The target is a bacterial ASCH domain-containing protein, or possibly one domain of it. The site considered here combines helical residues P17, T18 and L19, strand residues P54, L94 to A98 and K119, and loop residues R11, V12, T16, N50, R52, G53, R120 and Q122.

Target sequence: MRTSASKTQTRVARWTPTLAKTRALSLRQPWAWLVVNGYKDIENRSWRTNHRGPLLIHASSTRTDFTIENLAKIEKIHGVRVPQKVDIGGIVGLVDVADCLQRHSSKWYFSGNWAWVLKRPQRLPFRECKAVVGLFTPKFKKR

The binder is a 113-residue nanobody, numbered sequentially rather than by an antibody scheme.

Starting sequence: QVQLQESGGGLVQAGGSLRLSCAASGNISSIIYMGWYRQAPGKEREFVAAIFWDGGTNYADSVKGRFTISRDNAKNTVYLQMNSLKPEDTAVYYCASDSNGYWGQGTQVTVSS

Structure prediction before any mutation:
Amino acid sequence: MRTSASKTQTRVARWTPTLAKTRALSLRQPWAWLVVNGYKDIENRSWRTNHRGPLLIHASSTRTDFTIENLAKIEKIHGVRVPQKVDIGGIVGLVDVADCLQRHSSKWYFSGNWAWVLKRPQRLPFRECKAVVGLFTPKFKKR
Amino acid sequence: QVQLQESGGGLVQAGGSLRLSCAASGNISSIIYMGWYRQAPGKEREFVAAIFWDGGTNYADSVKGRFTISRDNAKNTVYLQMNSLKPEDTAVYYCASDSNGYWGQGTQVTVSS
Repeated sequence: MRTSASKTQTRVARWTPTLAKTRALSLRQPWAWLVVNGYKDIENRSWRTNHRGPLLIHASSTRTDFTIENLAKIEKIHGVRVPQKVDIGGIVGLVDVADCLQRHSSKWYFSGNWAWVLKRPQRLPFRECKAVVGLFTPKFKKR
Repeated sequence: QVQLQESGGGLVQAGGSLRLSCAASGNISSIIYMGWYRQAPGKEREFVAAIFWDGGTNYADSVKGRFTISRDNAKNTVYLQMNSLKPEDTAVYYCASDSNGYWGQGTQVTVSS
């Protein structure tokens, strides 16, 4: 018998001009989907951040991690089924960056990385934009 | 839509305290967070503190332990209690939310040495 995966409750937010000016971080799929849907509470990075508070989550257009093998591993290890179709190349949600630590007990944390501690995941209507390396302020096409 | 009004700024000596207020009006039931940003002359606007819909709070590292954000739900008002103020805290402080459509004029905080 399989138990349900750990999940933080999420809400669906609406775009506002204030949110559009919020800094973002680009994650590859399926990791972006896992974050904004409340499953993945850690982002592993080789670099620390002093950023705290609201952070937009950009889903990278790169599909290298969105593989049948990785989806199967995620289901086996974490008990989470990721949809076969996910958004790429734009903003998909918002989190609160609560901390940035060298160690963490999360199942999503990999030793040797900085753990960006993510709380209060919110989904946003997909909004296409290009990413920049690191933390960036999105630039959107004229609506 | 949500309208936000900042107040409570002023001149204070280093080591002193000041409390900022942000009153919200309009359709506030869907707000994800309310919080504070600040901008010193010649610098970019930076995050200070936020309080979220679930009561959770978050702070910039530079203000942790000195500033406390809180919410009075009856008044739809968020407060920023600023203690142990330093000259580096001198800035215009802006209230913000995920639902606010523009930046207001802010409230000036000046910390003298």

All structures and changes in binding described here are computed predictions, not experimental observations. Each mutant is built on and compared with the working design, the best one so far, which at first is the starting sequence.

## Mutant 1: D98→S

Replacing the binder's D98 in CDR3 with serine gives a poorer predicted binder. The substitution removes a negative charge, but neither the starting design nor the mutant can be placed reliably on the target, so contacts cannot explain the result. D98 stays.

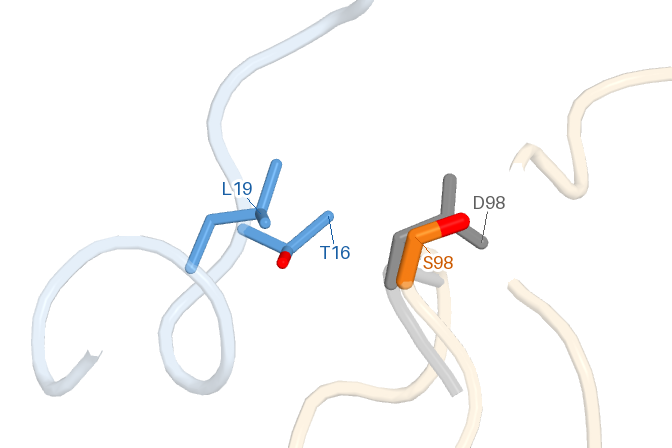
D98→S near target T16 and L19, with the old side chain in gray, the new one in orange and target residues in blue. In every panel, a dashed line is a polar contact in that particular model; the discussion ignores those that don't recur across predictions.

## Mutant 2: Y33→D

With Y33→D in CDR1, the nanobody is less likely to bind, by the model. An aromatic ring gives way to a short, charged side chain. The binding geometry is uncertain both before and after, and the tyrosine is retained.

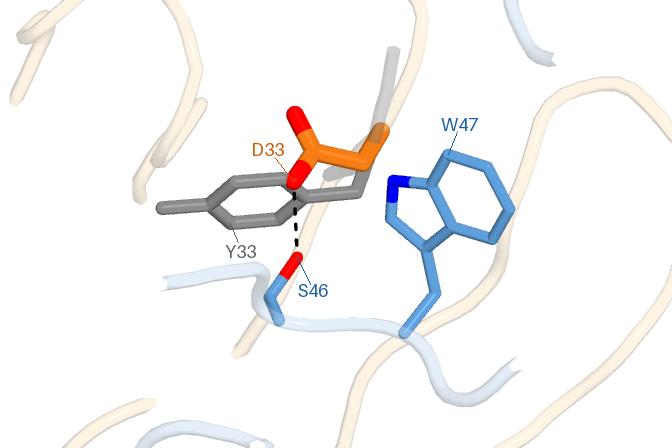
Y33→D with target S46 and W47, the old binder overlaid on the new pose.

## Mutant 3: I32→V and N58→H

Together, I32→V in CDR1 and N58→H in CDR2 are predicted to destabilize the complex. One shortens a hydrophobic side chain and the other exchanges an amide for an imidazole ring. There are still no dependable contacts, and their effects cannot be separated. Neither is kept.

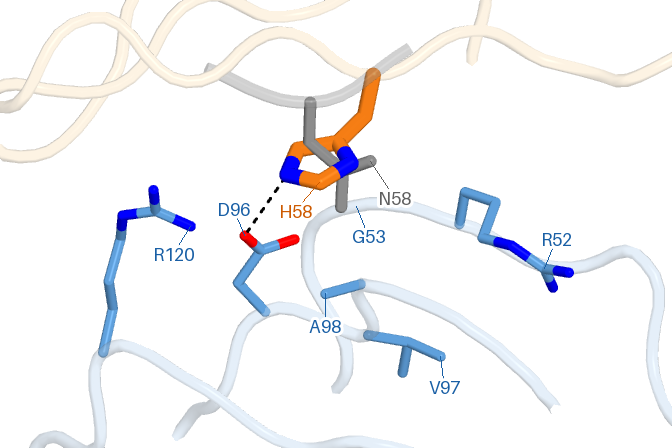
N58→H with target R52, G53, D96, V97, A98 and R120.

## Mutant 4: S97→R

S97→R in CDR3 makes a poorer predicted binder. It puts a long, positive side chain in place of a small one, but the orientation on the target remains unresolved, so no particular clash or repulsion can be blamed. S97 stays.

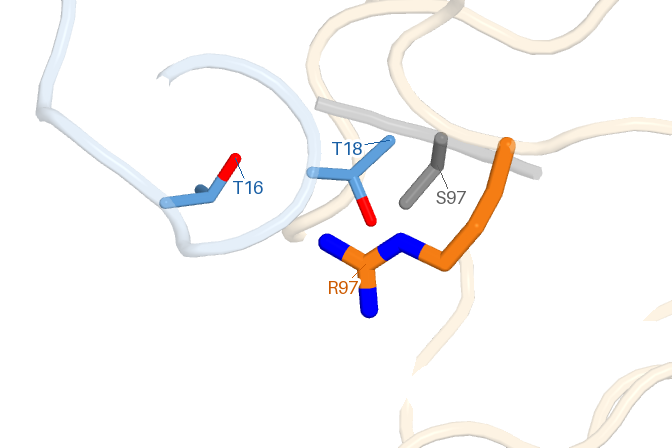
S97→R with target T16 and T18.

## Mutant 5: N58→S

N58→S in CDR2 is predicted to stabilize the complex. The nanobody now takes up a well-defined position, with S58 hydrogen bonding to target D96. A short hydroxyl side chain is a natural partner for a carboxylate, and this bond may help anchor the loop. The mutant becomes the working design.

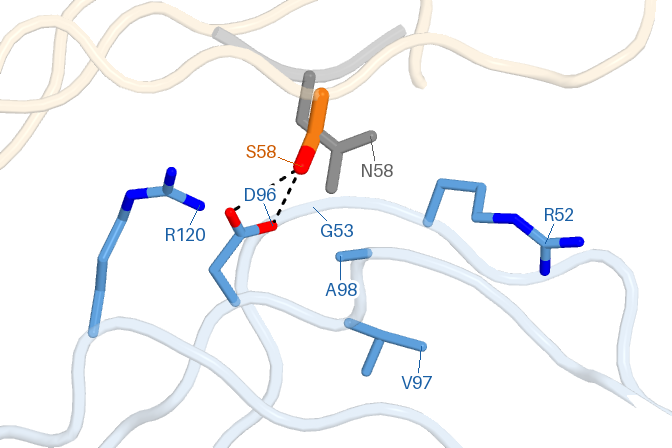
N58→S with target R52, G53, D96, V97, A98 and R120.

## Mutant 6: D98→T

The D98→T mutant is far less likely to bind, by the model. In the working design, binder D98 makes a backbone hydrogen bond to target T16 and rests against L19. With threonine, the binding geometry becomes uncertain. Since serine also fares worse here, aspartate's charge or shape may support this stretch of CDR3. D98 is retained.

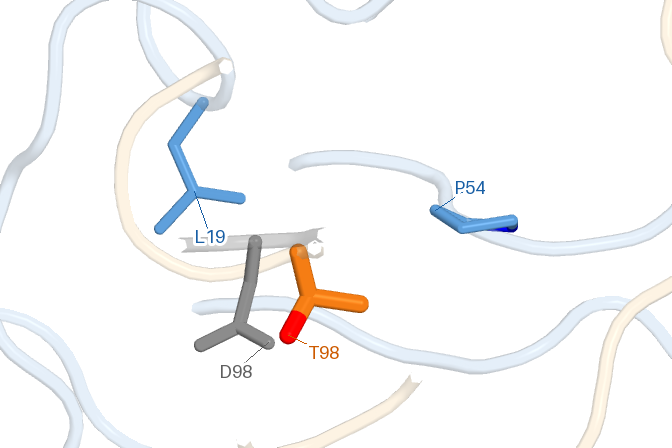
D98→T with target L19 and P54, the mutant overlaid on the earlier design's pose.

## Mutant 7: S97→L

Leucine in place of binder S97 yields a much poorer predicted binder. The serine only grazes target T18, yet the mutant has no reliable placement, a loss that so light a contact does not explain. Leucine and arginine are both larger than serine, which suggests that CDR3 has little room here. The substitution is dropped.

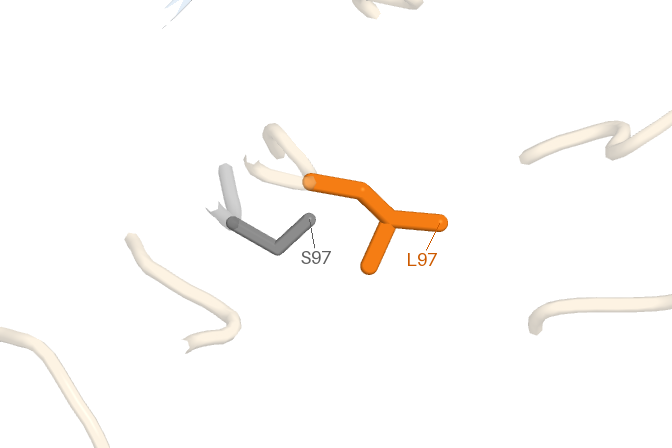
S97→L, with no target residue close enough to be drawn.

## Mutant 8: Y33→L

Y33→L is predicted to destabilize the complex greatly. Binder Y33 lies against target P54, a common pairing of an aromatic ring with proline. With leucine, the nanobody no longer has a clear position on the target, so hydrophobicity alone seems insufficient. Y33 stays.

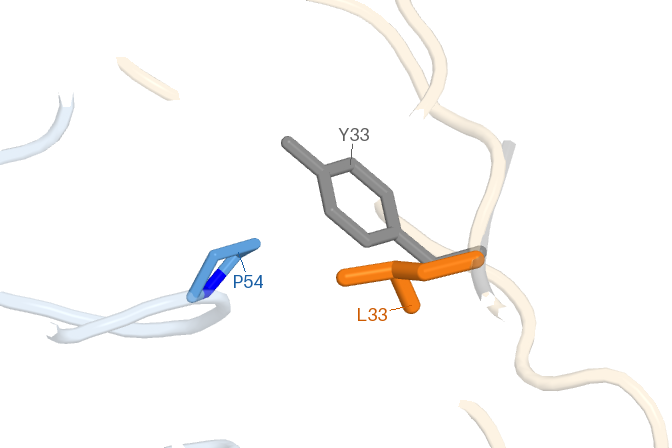
Y33→L with target P54, the mutant overlaid on the earlier design's pose.

## Mutant 9: S58→G

By the model, S58→G leaves the nanobody far less likely to bind. Glycine has no side chain to hydrogen bond with target D96, and the arrangement of the complex becomes uncertain. Both the missing bond and a more flexible CDR2 could contribute. The working design keeps S58.

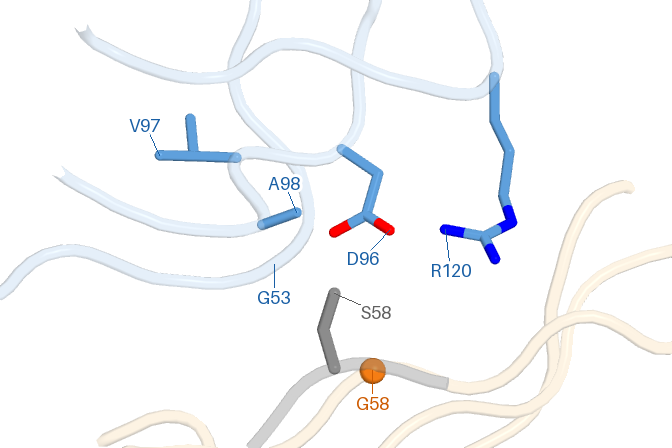
S58→G with target G53, D96, V97, A98 and R120.

## Mutant 10: Y33→E

A much poorer predicted binder results from Y33→E. The ring that meets target P54 is replaced by a carboxylate, and no dependable binding geometry remains. Aspartate, leucine and glutamate all fall short of tyrosine, which points to a need for its broad aromatic surface. Y33 is kept.

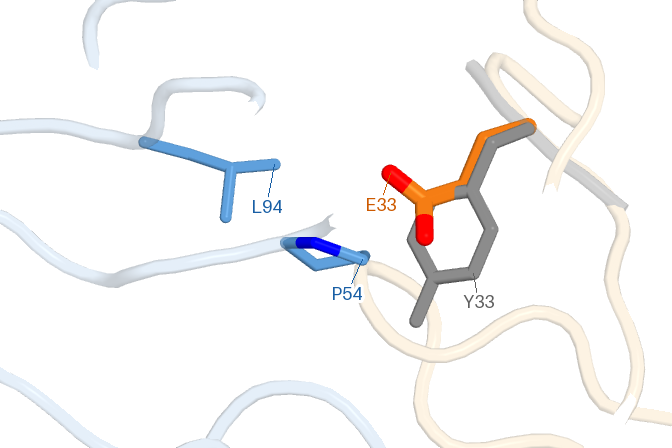
Y33→E with target P54 and L94, the mutant overlaid on the earlier design's pose.

## Mutant 11: I32→W

I32→W in CDR1 is predicted to stabilize the complex greatly. The isoleucine contacts target A13, L94 and Q122. Tryptophan gives up A13, keeps L94 and Q122, extends across P54, V95, D96 and R120, and hydrogen bonds to the R120 backbone. The indole probably suits this patch because it offers both a wide, flat surface and an NH donor.

Elsewhere, binder S30 gains a backbone hydrogen bond to target R11, and binder N100 gains a hydrogen bond to target T18. W32 joins S58 in the working design.

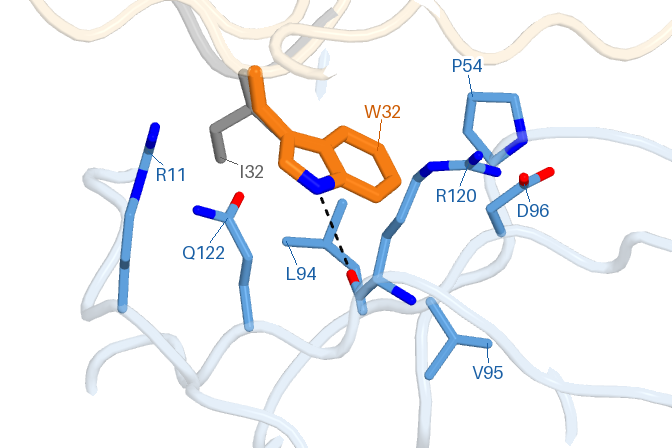
I32→W with target R11, P54, L94, V95, D96, R120 and Q122.

## Mutant 12: Y102→Q

With Y102→Q in CDR3, the nanobody is more likely to bind, by the model. Tyrosine and glutamine each just brush target T18, but the neighboring framework residue, binder W103, now sits against that threonine. The benefit may be indirect, with the slimmer side chain letting W103 settle onto the helix. Q102 is carried forward.

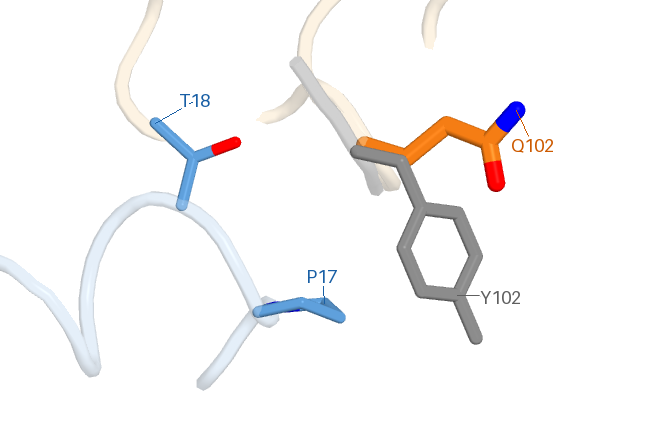
Y102→Q with target P17 and T18.

## Mutant 13: G101→K

The CDR3 substitution G101→K produces a poorer predicted binder. Both residues make only glancing contact with target P17 and T18, so the contacts do not account for the difference. The loop may prefer glycine's backbone freedom. G101 remains.

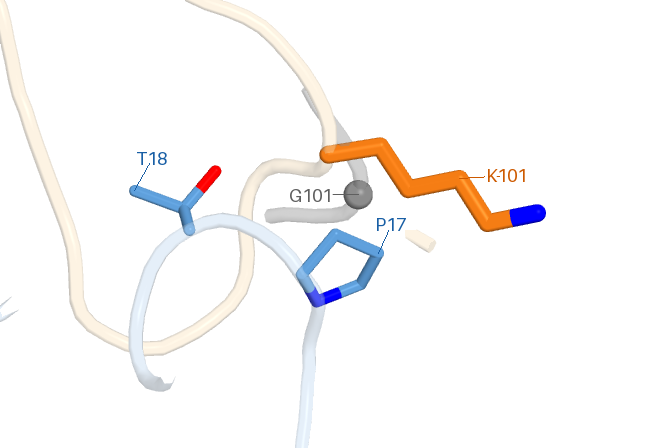
G101→K with target P17 and T18.

## Mutant 14: I31→T and S58→R

Combining I31→T in CDR1 with S58→R in CDR2 gives a much better predicted binder. Binder position 31 lightly touches target R11 both before and after. At position 58, the serine's hydrogen bond to target D96 becomes a salt bridge, and the longer arginine also lies along target R52 and A98. It comes close to the positive charge of target R120, a possible cost. Binder W53 also gains contact with target R11.

The larger change in contacts is at position 58, but neither substitution is tested alone, so the gain belongs to the pair. Both enter the working design.

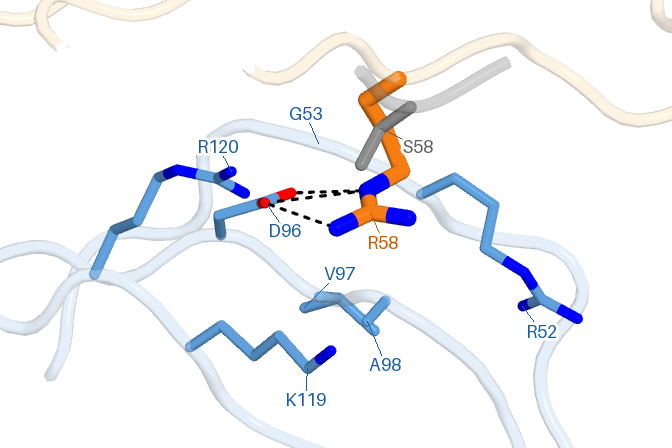
S58→R with target R52, G53, D96, V97, A98, K119 and R120.

## Mutant 15: F52→V

F52→V in CDR2 is predicted to destabilize the complex severely. Binder F52 rests against target D96 and R120, which also contact binder W32. With valine, the nanobody cannot be placed with confidence, plausibly because the short side chain cannot cover the same surface. F52 stays.

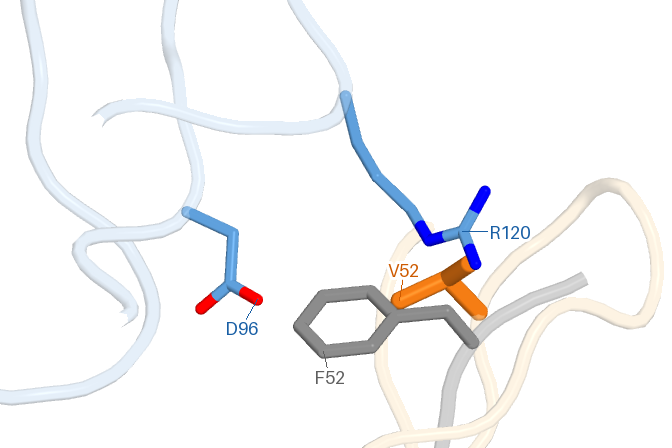
F52→V with target D96 and R120.

## Mutant 16: W32→F and R58→L

The double mutant W32→F and R58→L is far less likely to bind, by the model. In the working design, W32 spans target V12, P54, L94 to D96, R120 and Q122, while R58 pairs with target D96. Phenylalanine is smaller and cannot hydrogen bond to the R120 backbone, and leucine cannot form a salt bridge. The binding geometry becomes uncertain, though each substitution's share is unknown. Neither is kept.

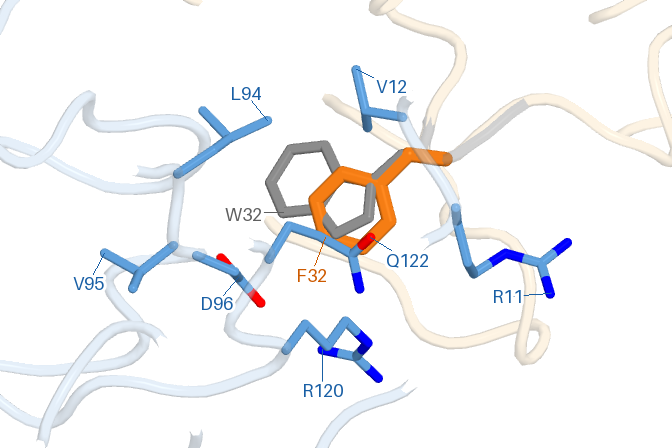
W32→F with target R11, V12, L94, V95, D96, R120 and Q122, the mutant overlaid on the earlier design's pose.

## Overall design

The best design is mutant 14, which differs from the start by I31→T, I32→W, N58→R and Y102→Q. It is a far better predicted binder than the starting nanobody, and its interface is modelled with confidence.

Final sequence: QVQLQESGGGLVQAGGSLRLSCAASGNISSTWYMGWYRQAPGKEREFVAAIFWDGGTRYADSVKGRFTISRDNAKNTVYLQMNSLKPEDTAVYYCASDSNGQWGQGTQVTVSS

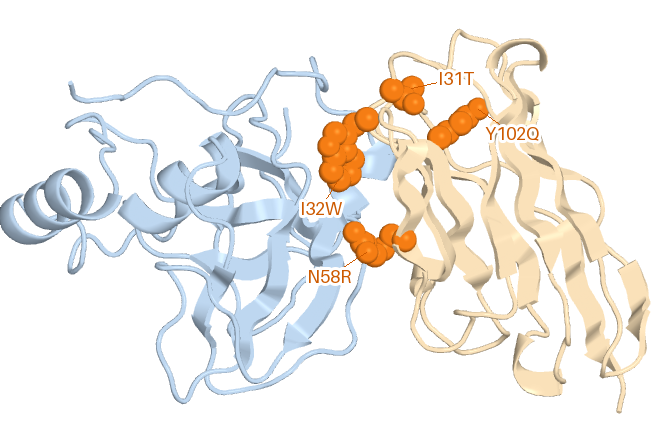
The whole final complex, with the target in pale blue, the binder in pale orange and the side chains that differ from the start as orange spheres.

## What this target wants from a binder

The predictions favor aromatic side chains over the target surface around P54, L94 to D96 and R120. Binder W32 is central, combining broad coverage with a hydrogen bond to the R120 backbone. Around it, binder Y33 meets target P54, F52 covers D96 and R120, W53 contacts R11 and R120, and framework F47 lies over R52 to P54.

They also favor a polar partner for target D96 at binder position 58: serine helps, and arginine forms a salt bridge in the best design. Binder D54 and D61 form salt bridges with target R120 and R52, respectively, although neither is tested by substitution. At target T16 and T18, the modelled interface relies on hydrogen bonds from binder D98 and N100, with W103 against T18 and glutamine preferred to tyrosine at binder position 102.

By the model, the binder changes to avoid are loss of the aromatic ring at 33 or 52, glycine at 58, serine or threonine at 98, and bulkier side chains at 97 or 101. Shrinking position 32 while placing histidine or leucine at 58 is also disfavored.